The target was ribosome-binding factor A from Mycoplasma.

Target sequence: MVNIKTQKRKESLLLRELNLILQREIKSEILKSVSVVETRLSADNSHVKIFYQFIPIPEDLTIQSIEEELENKLKEIRMILASKLDWRTVPELTFVYDTSLDRANQIDKILKEDKNK

Starting minibinder sequence: SPESERLLEVLKEAFEEMEEVVKKLPGKEALKELAKRFEKAINIIIKNRASEKVIVTVYRQIRVQTEVLRNQ

All structures and outcomes described here were predicted by a model rather than measured, and real binding may differ.

The first design carried V56F in helix 3 of the binder, where the valine had rested against target residues I107 and I110. Predicted binding was reduced. The phenylalanine kept both contacts and also reached target Q106, which suggested that extra bulk against this hydrophobic stretch of helix did not make a better fit.

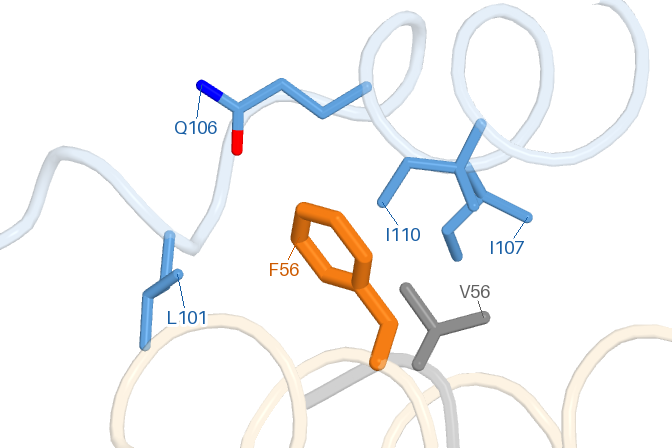
V56F beside target L101, Q106, I107 and I110, with the old side chain in gray, the new one in orange and target residues in blue. Throughout, dashed lines are the polar contacts of just the one model drawn; only those that persist from model to model count as bonds in the text.

In helix 2, F38L replaced an aromatic ring that lay against I55 in a target loop. The replacement was predicted to be severely damaging, and the binder could no longer be placed reliably. Leucine is also hydrophobic, so the size or flat shape of the ring probably mattered.

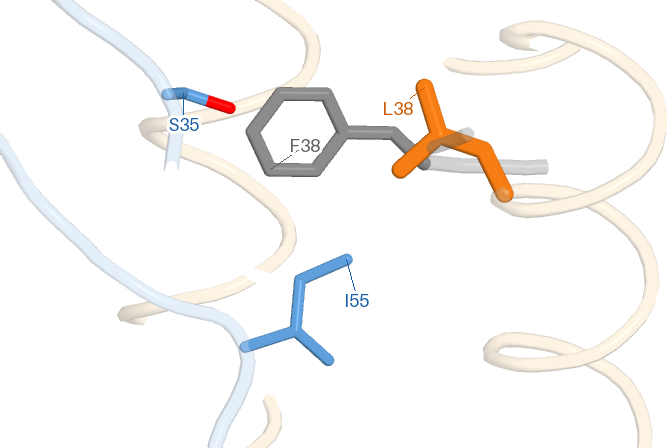
F38L with target S35 and I55.

The next design combined V10K in helix 1 with I44Y in helix 2. The valine had contacted target I110 and D114, and the isoleucine target I57. Predicted binding was essentially unchanged, and the starting sequence remained the incumbent. The lysine only grazed target L111 and D114, while the tyrosine stayed against I57. Elsewhere, binder R6 and S51 gained hydrogen bonds, and binder E13 no longer approached the like charge of target D114. Small gains and losses may have cancelled.

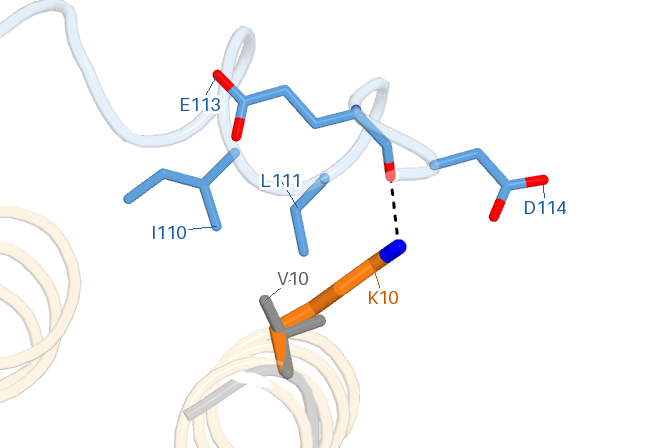
V10K with target I110, L111, E113 and D114.

A41R exchanged a helix 2 alanine, in contact with target I55, for a long, charged side chain. Predicted binding fell sharply, and no dependable complex emerged. The arginine probably lacked room beside this nonpolar residue.

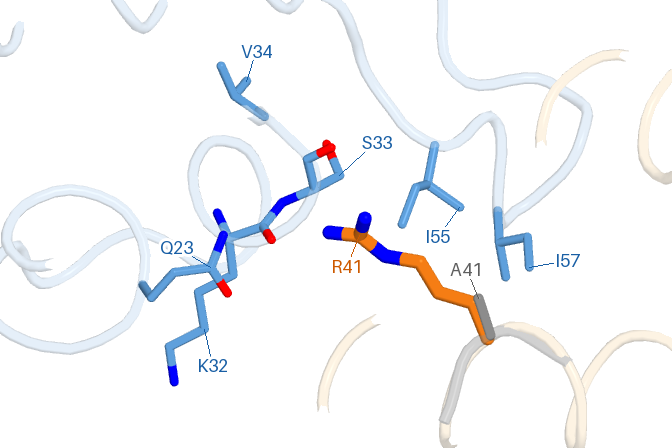
A41R laid onto the incumbent's pose, near target Q23, K32, I55 and I57.

K28D, in a binder loop, was paired with V58W in helix 3. The lysine had lain against target R16, whereas the valine had only brushed target I55 and P56. Together they were predicted to be highly damaging. With the binder's position uncertain, the effect of reversing a charge could not be separated from that of adding a large ring.

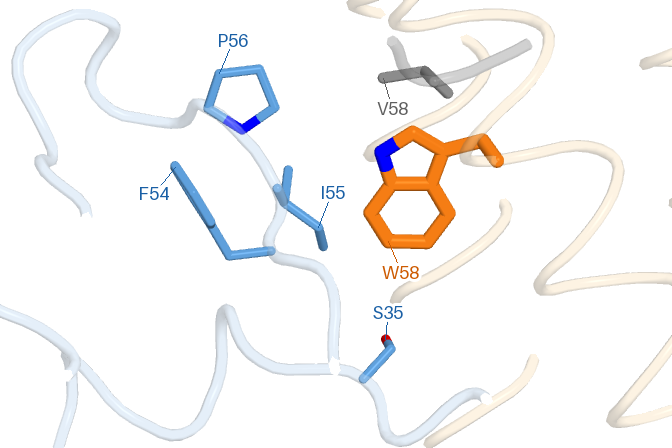
V58W with target S35, F54, I55 and P56.

Two helix 2 residues changed in the design carrying E33D and R37Y. The glutamate had formed a salt bridge with target R24, and the arginine had touched target Q23 and K32 while hydrogen bonding to the K32 backbone. Predicted binding was greatly reduced, with no reliable arrangement of the chains. A shorter acid or the loss of arginine's flexible hydrogen bond donor could each have contributed.

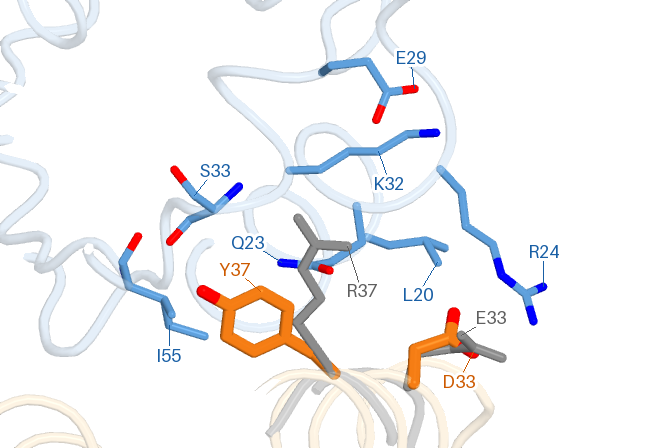
E33D and R37Y laid onto the incumbent's pose, near target Q23, R24, E29 and K32.

Q61L and Q65S altered two glutamines in helix 3. The first had contacted target Q53 and hydrogen bonded to the backbone of F54, and the second had bonded to the backbone of target V36. The pair was predicted to be damaging, and the complex was poorly defined. Leucine's side chain cannot form hydrogen bonds and serine has less reach, so the hold on these target strands may have loosened.

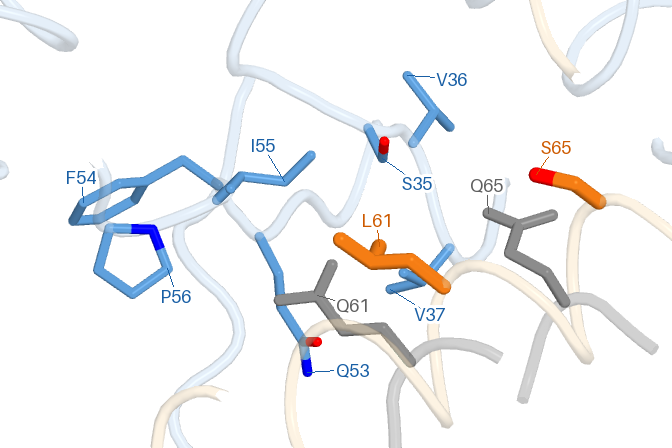
Q61L and Q65S with target S35, V36, Q53 and F54.

E33K reversed the charge of the helix 2 glutamate that paired with target R24. Predicted binding was improved, and this design became the incumbent. The lysine made no consistent contact with the target, so its own interactions did not explain why giving up a salt bridge helped. Several other binder residues had different partners in this complex, possibly reflecting an adjustment across the interface.

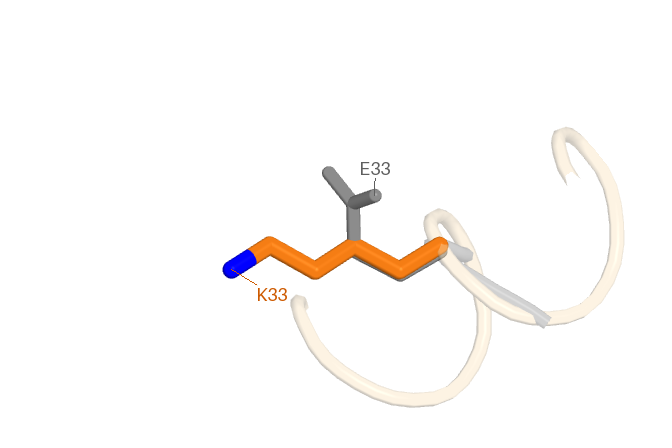
E33K, with the old binder laid onto the new pose and no target residue near enough to be drawn.

With E33K retained, L31Q was introduced in helix 2 and T57L in helix 3. In the incumbent, the leucine touched target R24 and the threonine target Q53. Predicted binding dropped steeply, and the binder found no well-defined position. Either the added polarity at position 31 or the larger, nonpolar side chain at position 57 might have been responsible.

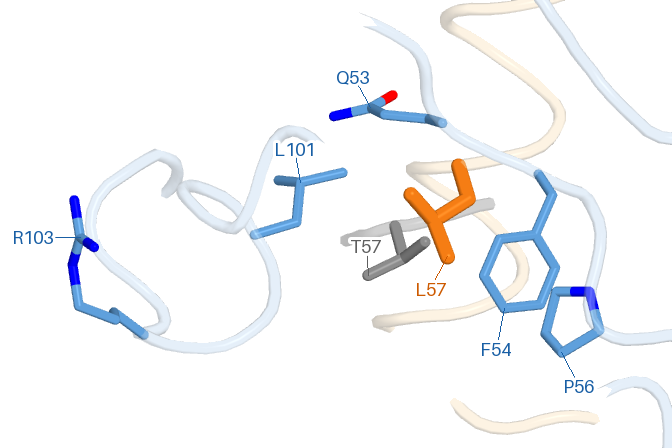
T57L with target Q53, F54, P56, L101 and R103.

R37Q removed the charge from the helix 2 arginine, which now formed a salt bridge with target E29, lay along K32 and hydrogen bonded to S33. This replacement alone was predicted to be severely damaging, leaving the pose unresolved. Glutamine can still form hydrogen bonds, but it probably lacked the reach and charge to engage these neighbours together.

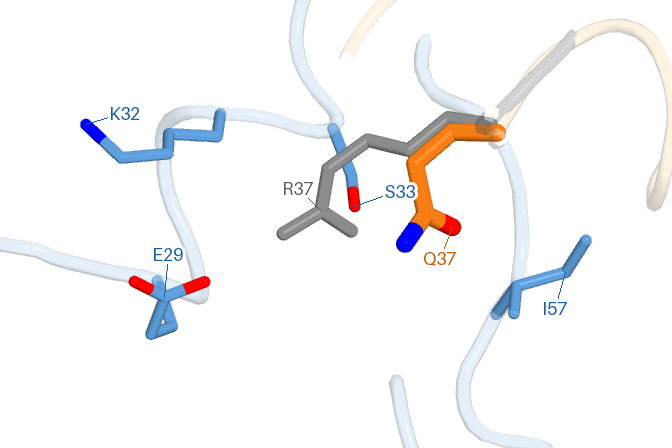
R37Q laid onto the incumbent's pose, near target E29, K32, S33 and I57.

V10K was then combined with Q61A. The helix 1 valine had touched target D114, while the helix 3 glutamine had hydrogen bonded to target S35 and fitted against S35, Q53 and F54. Predicted binding was much reduced, and no trustworthy complex was obtained. Because V10K had been tolerated alongside I44Y, the loss of the glutamine's strand contacts was the likelier cause, although it was not isolated.

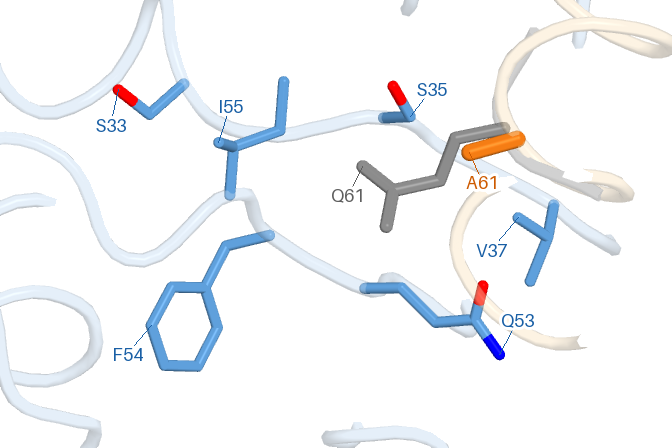
Q61A laid onto the incumbent's pose, near target S35, Q53 and F54.

K28W placed a large aromatic residue in the binder loop, where the lysine now had no persistent target partner. The result was a large reduction in predicted binding. The tryptophan settled against target R16 and the binder moved, bringing its K33 close to the like charge of target R24. Binder R60 lost its contact with target V37 and its salt bridge to D98, and binder Q61 lost its packing against target S35. The new contact apparently came at the expense of better ones.

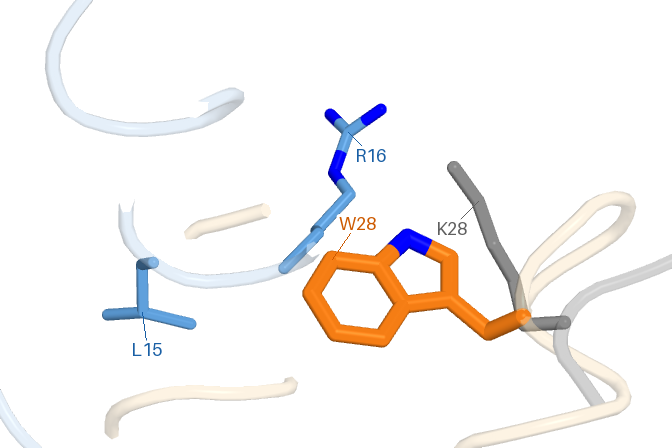
K28W near target L15 and R16, with the old binder laid onto the new pose.

V64L added one carbon to the helix 3 residue that sat against V37 on a target strand. It was predicted to be very damaging, and the binder could not be positioned with confidence. The site may have required valine's compact, beta-branched shape as well as its hydrophobicity.

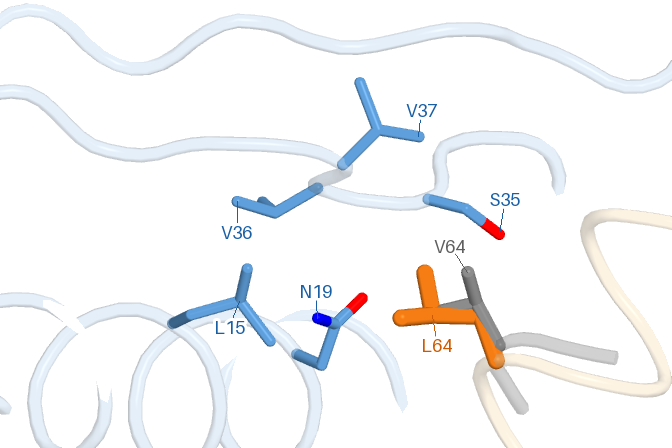
V64L with target L15, N19, S35, V36 and V37.

Another design joined V64L, opposite target V37, to R6N in helix 1, where the arginine had leaned on target L111. Predicted binding was again greatly reduced, without a reliable pose. V64L alone had been enough for such a loss, so little could be learned about R6N except that it did not compensate.

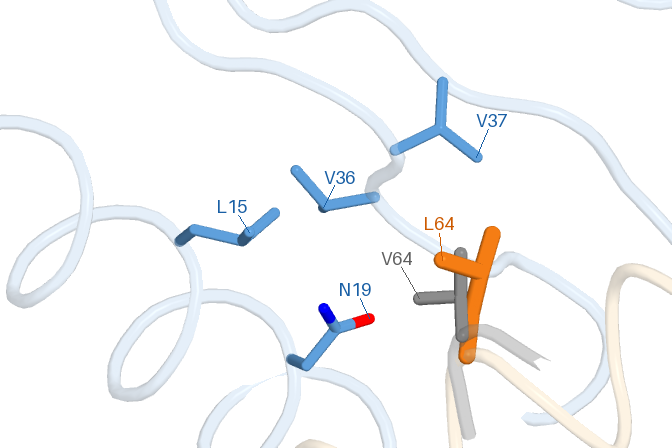
V64L, from the design also carrying R6N, with target L15, N19, V36 and V37.

Farther along helix 3, V68W replaced a valine nestled among R16, N19 and L20 on a target helix. Predicted binding fell far below that of the incumbent. No clear complex formed in the model, plausibly because the indole ring was too large for the space between the helices.

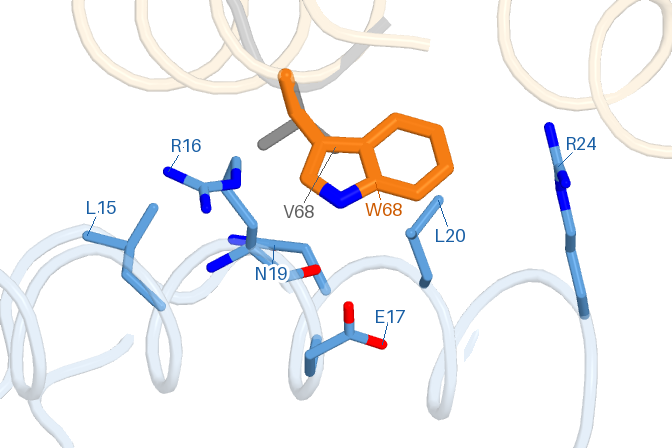
V68W laid onto the incumbent's pose, near target R16, N19 and L20.

V68I, a smaller change against the same target residues, was accompanied by E52Q, at a helix 3 glutamate that had only skimmed target I107. This combination was also predicted to be highly damaging and left the binder's placement in doubt. A tight size limit at position 68 would fit both replacements there, but the loss of charge at position 52 could not be excluded.

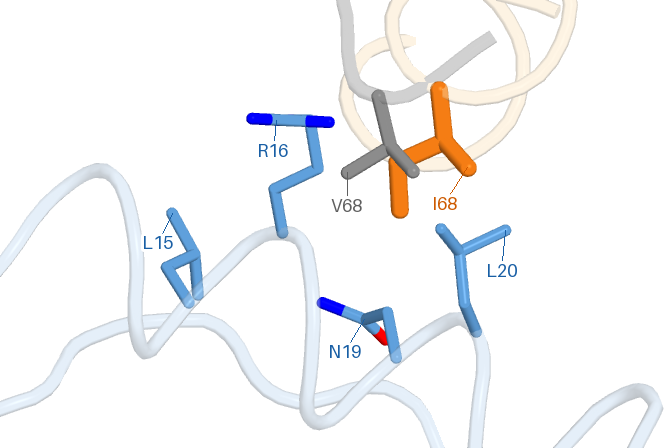
V68I with target L15, R16, N19 and L20.

E3I in helix 1 was combined with I44Y in helix 2. The glutamate had lacked a stable target contact, and the isoleucine had rested on target I57. The pair was predicted to be advantageous, and both replacements joined E33K in the incumbent. The tyrosine spanned target I57 and P58, the new isoleucine lightly touched target I107 and L111, and binder R63 gained a salt bridge with target E113. Aromatic rings often stack well on proline, but I44Y had brought no net gain alongside V10K, and neither replacement could be credited alone.

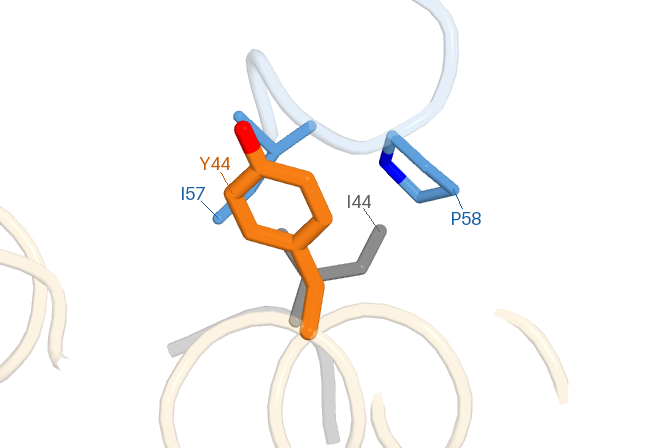
I44Y with target I57 and P58.

E13L and R37K were made on this background. The helix 1 glutamate had been close to the like charge of target D114 but had also formed a salt bridge with K117. The helix 2 arginine had contacted target K32 and bonded to its backbone. Predicted binding was strongly reduced. The leucine scarcely reached D114, while the lysine hydrogen bonded to target Q23, S35 and the backbones of K32 and V34. The binder shifted and gained some contacts, but its L34, Y44 and K53 parted from target Q23, P58 and R103, respectively, and its K33 approached the positive target R24. These costs may have outweighed the new bonds.

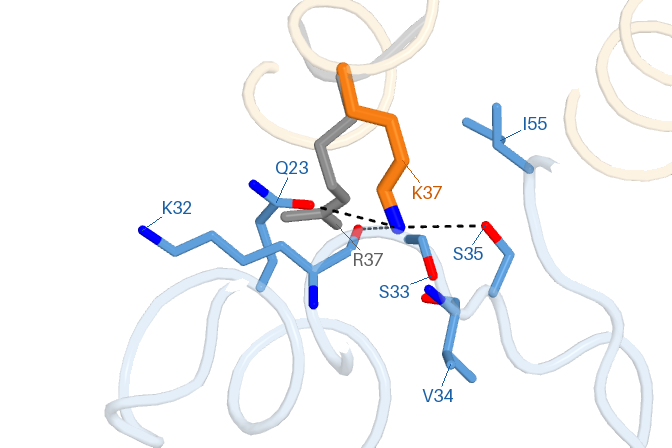
R37K near target Q23, K32, V34, S35 and I55, with the old binder laid onto the new pose.

K28D was next examined alone. In the incumbent, this loop lysine lay near the like charge of target R24. Predicted binding was greatly improved, and the replacement was retained. The aspartate formed a salt bridge with R24, and binder A30 and Q65 gained contacts with target R24 and N19, respectively, although binder K53 left target R103. Turning repulsion into attraction was the likely reason. The result cast suspicion on V58W in the earlier pairing, though that design had a different background, in which binder K28 faced target R16.

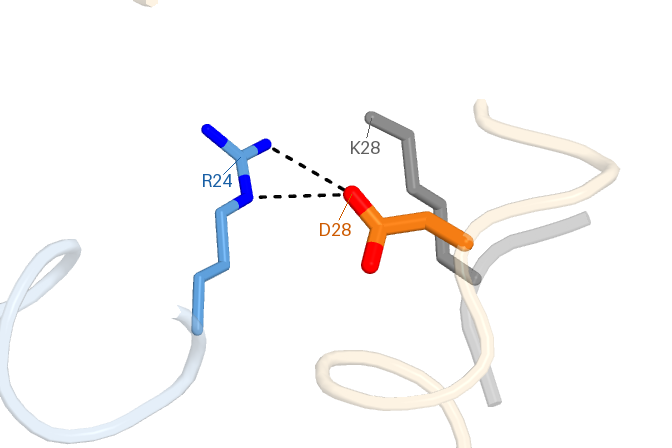
K28D with target R24.

The best design overall carried E3I, K28D, E33K and I44Y. Its predicted binding was greatly improved over that of the starting sequence, and its interface was modelled with confidence.

Final sequence: SPISERLLEVLKEAFEEMEEVVKKLPGDEALKKLAKRFEKAINYIIKNRASEKVIVTVYRQIRVQTEVLRNQ

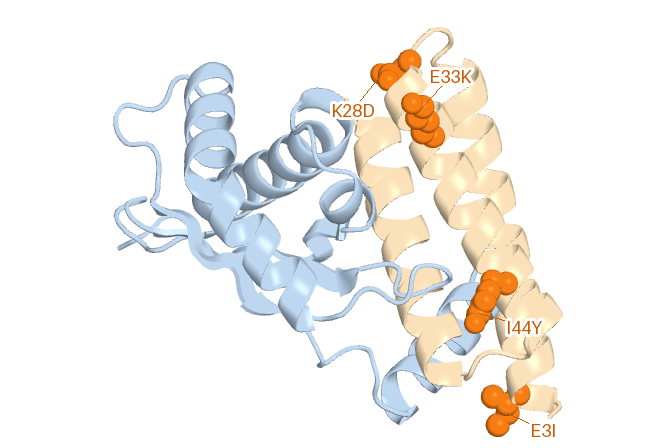
The final complex, with the target in pale blue, the binder in pale orange and the side chains that differ from the start as orange spheres.

Taken together, the predictions favored a binder whose helix 3 combined compact hydrophobic residues with long polar ones. Valines suited positions 56, 64 and 68, against target I110, V37 and the surface formed by R16, N19 and L20, respectively. Glutamines at 61 and 65 supplied hydrogen bonds to target S35, N19 and the F54 backbone, although neither was varied alone. In helix 2, the predictions favored arginine at 37 near target E29 and K32, phenylalanine at 38 against target I55, and alanine over arginine at 41. Tyrosine at 44 covered target I57 and P58, with a benefit seen only together with isoleucine at 3. Helix 1 met the target helix running from I107 to D114 through binder R6, L7 and V10.

Charge preferences depended on position: an acid at 28 was strongly favored opposite target R24, whereas lysine was preferred to glutamate at 33. The predictions argued against enlarging the three helix 3 valines, placing a bulky ring at 28, or giving up binder R37 or F38, even for a chemically similar residue.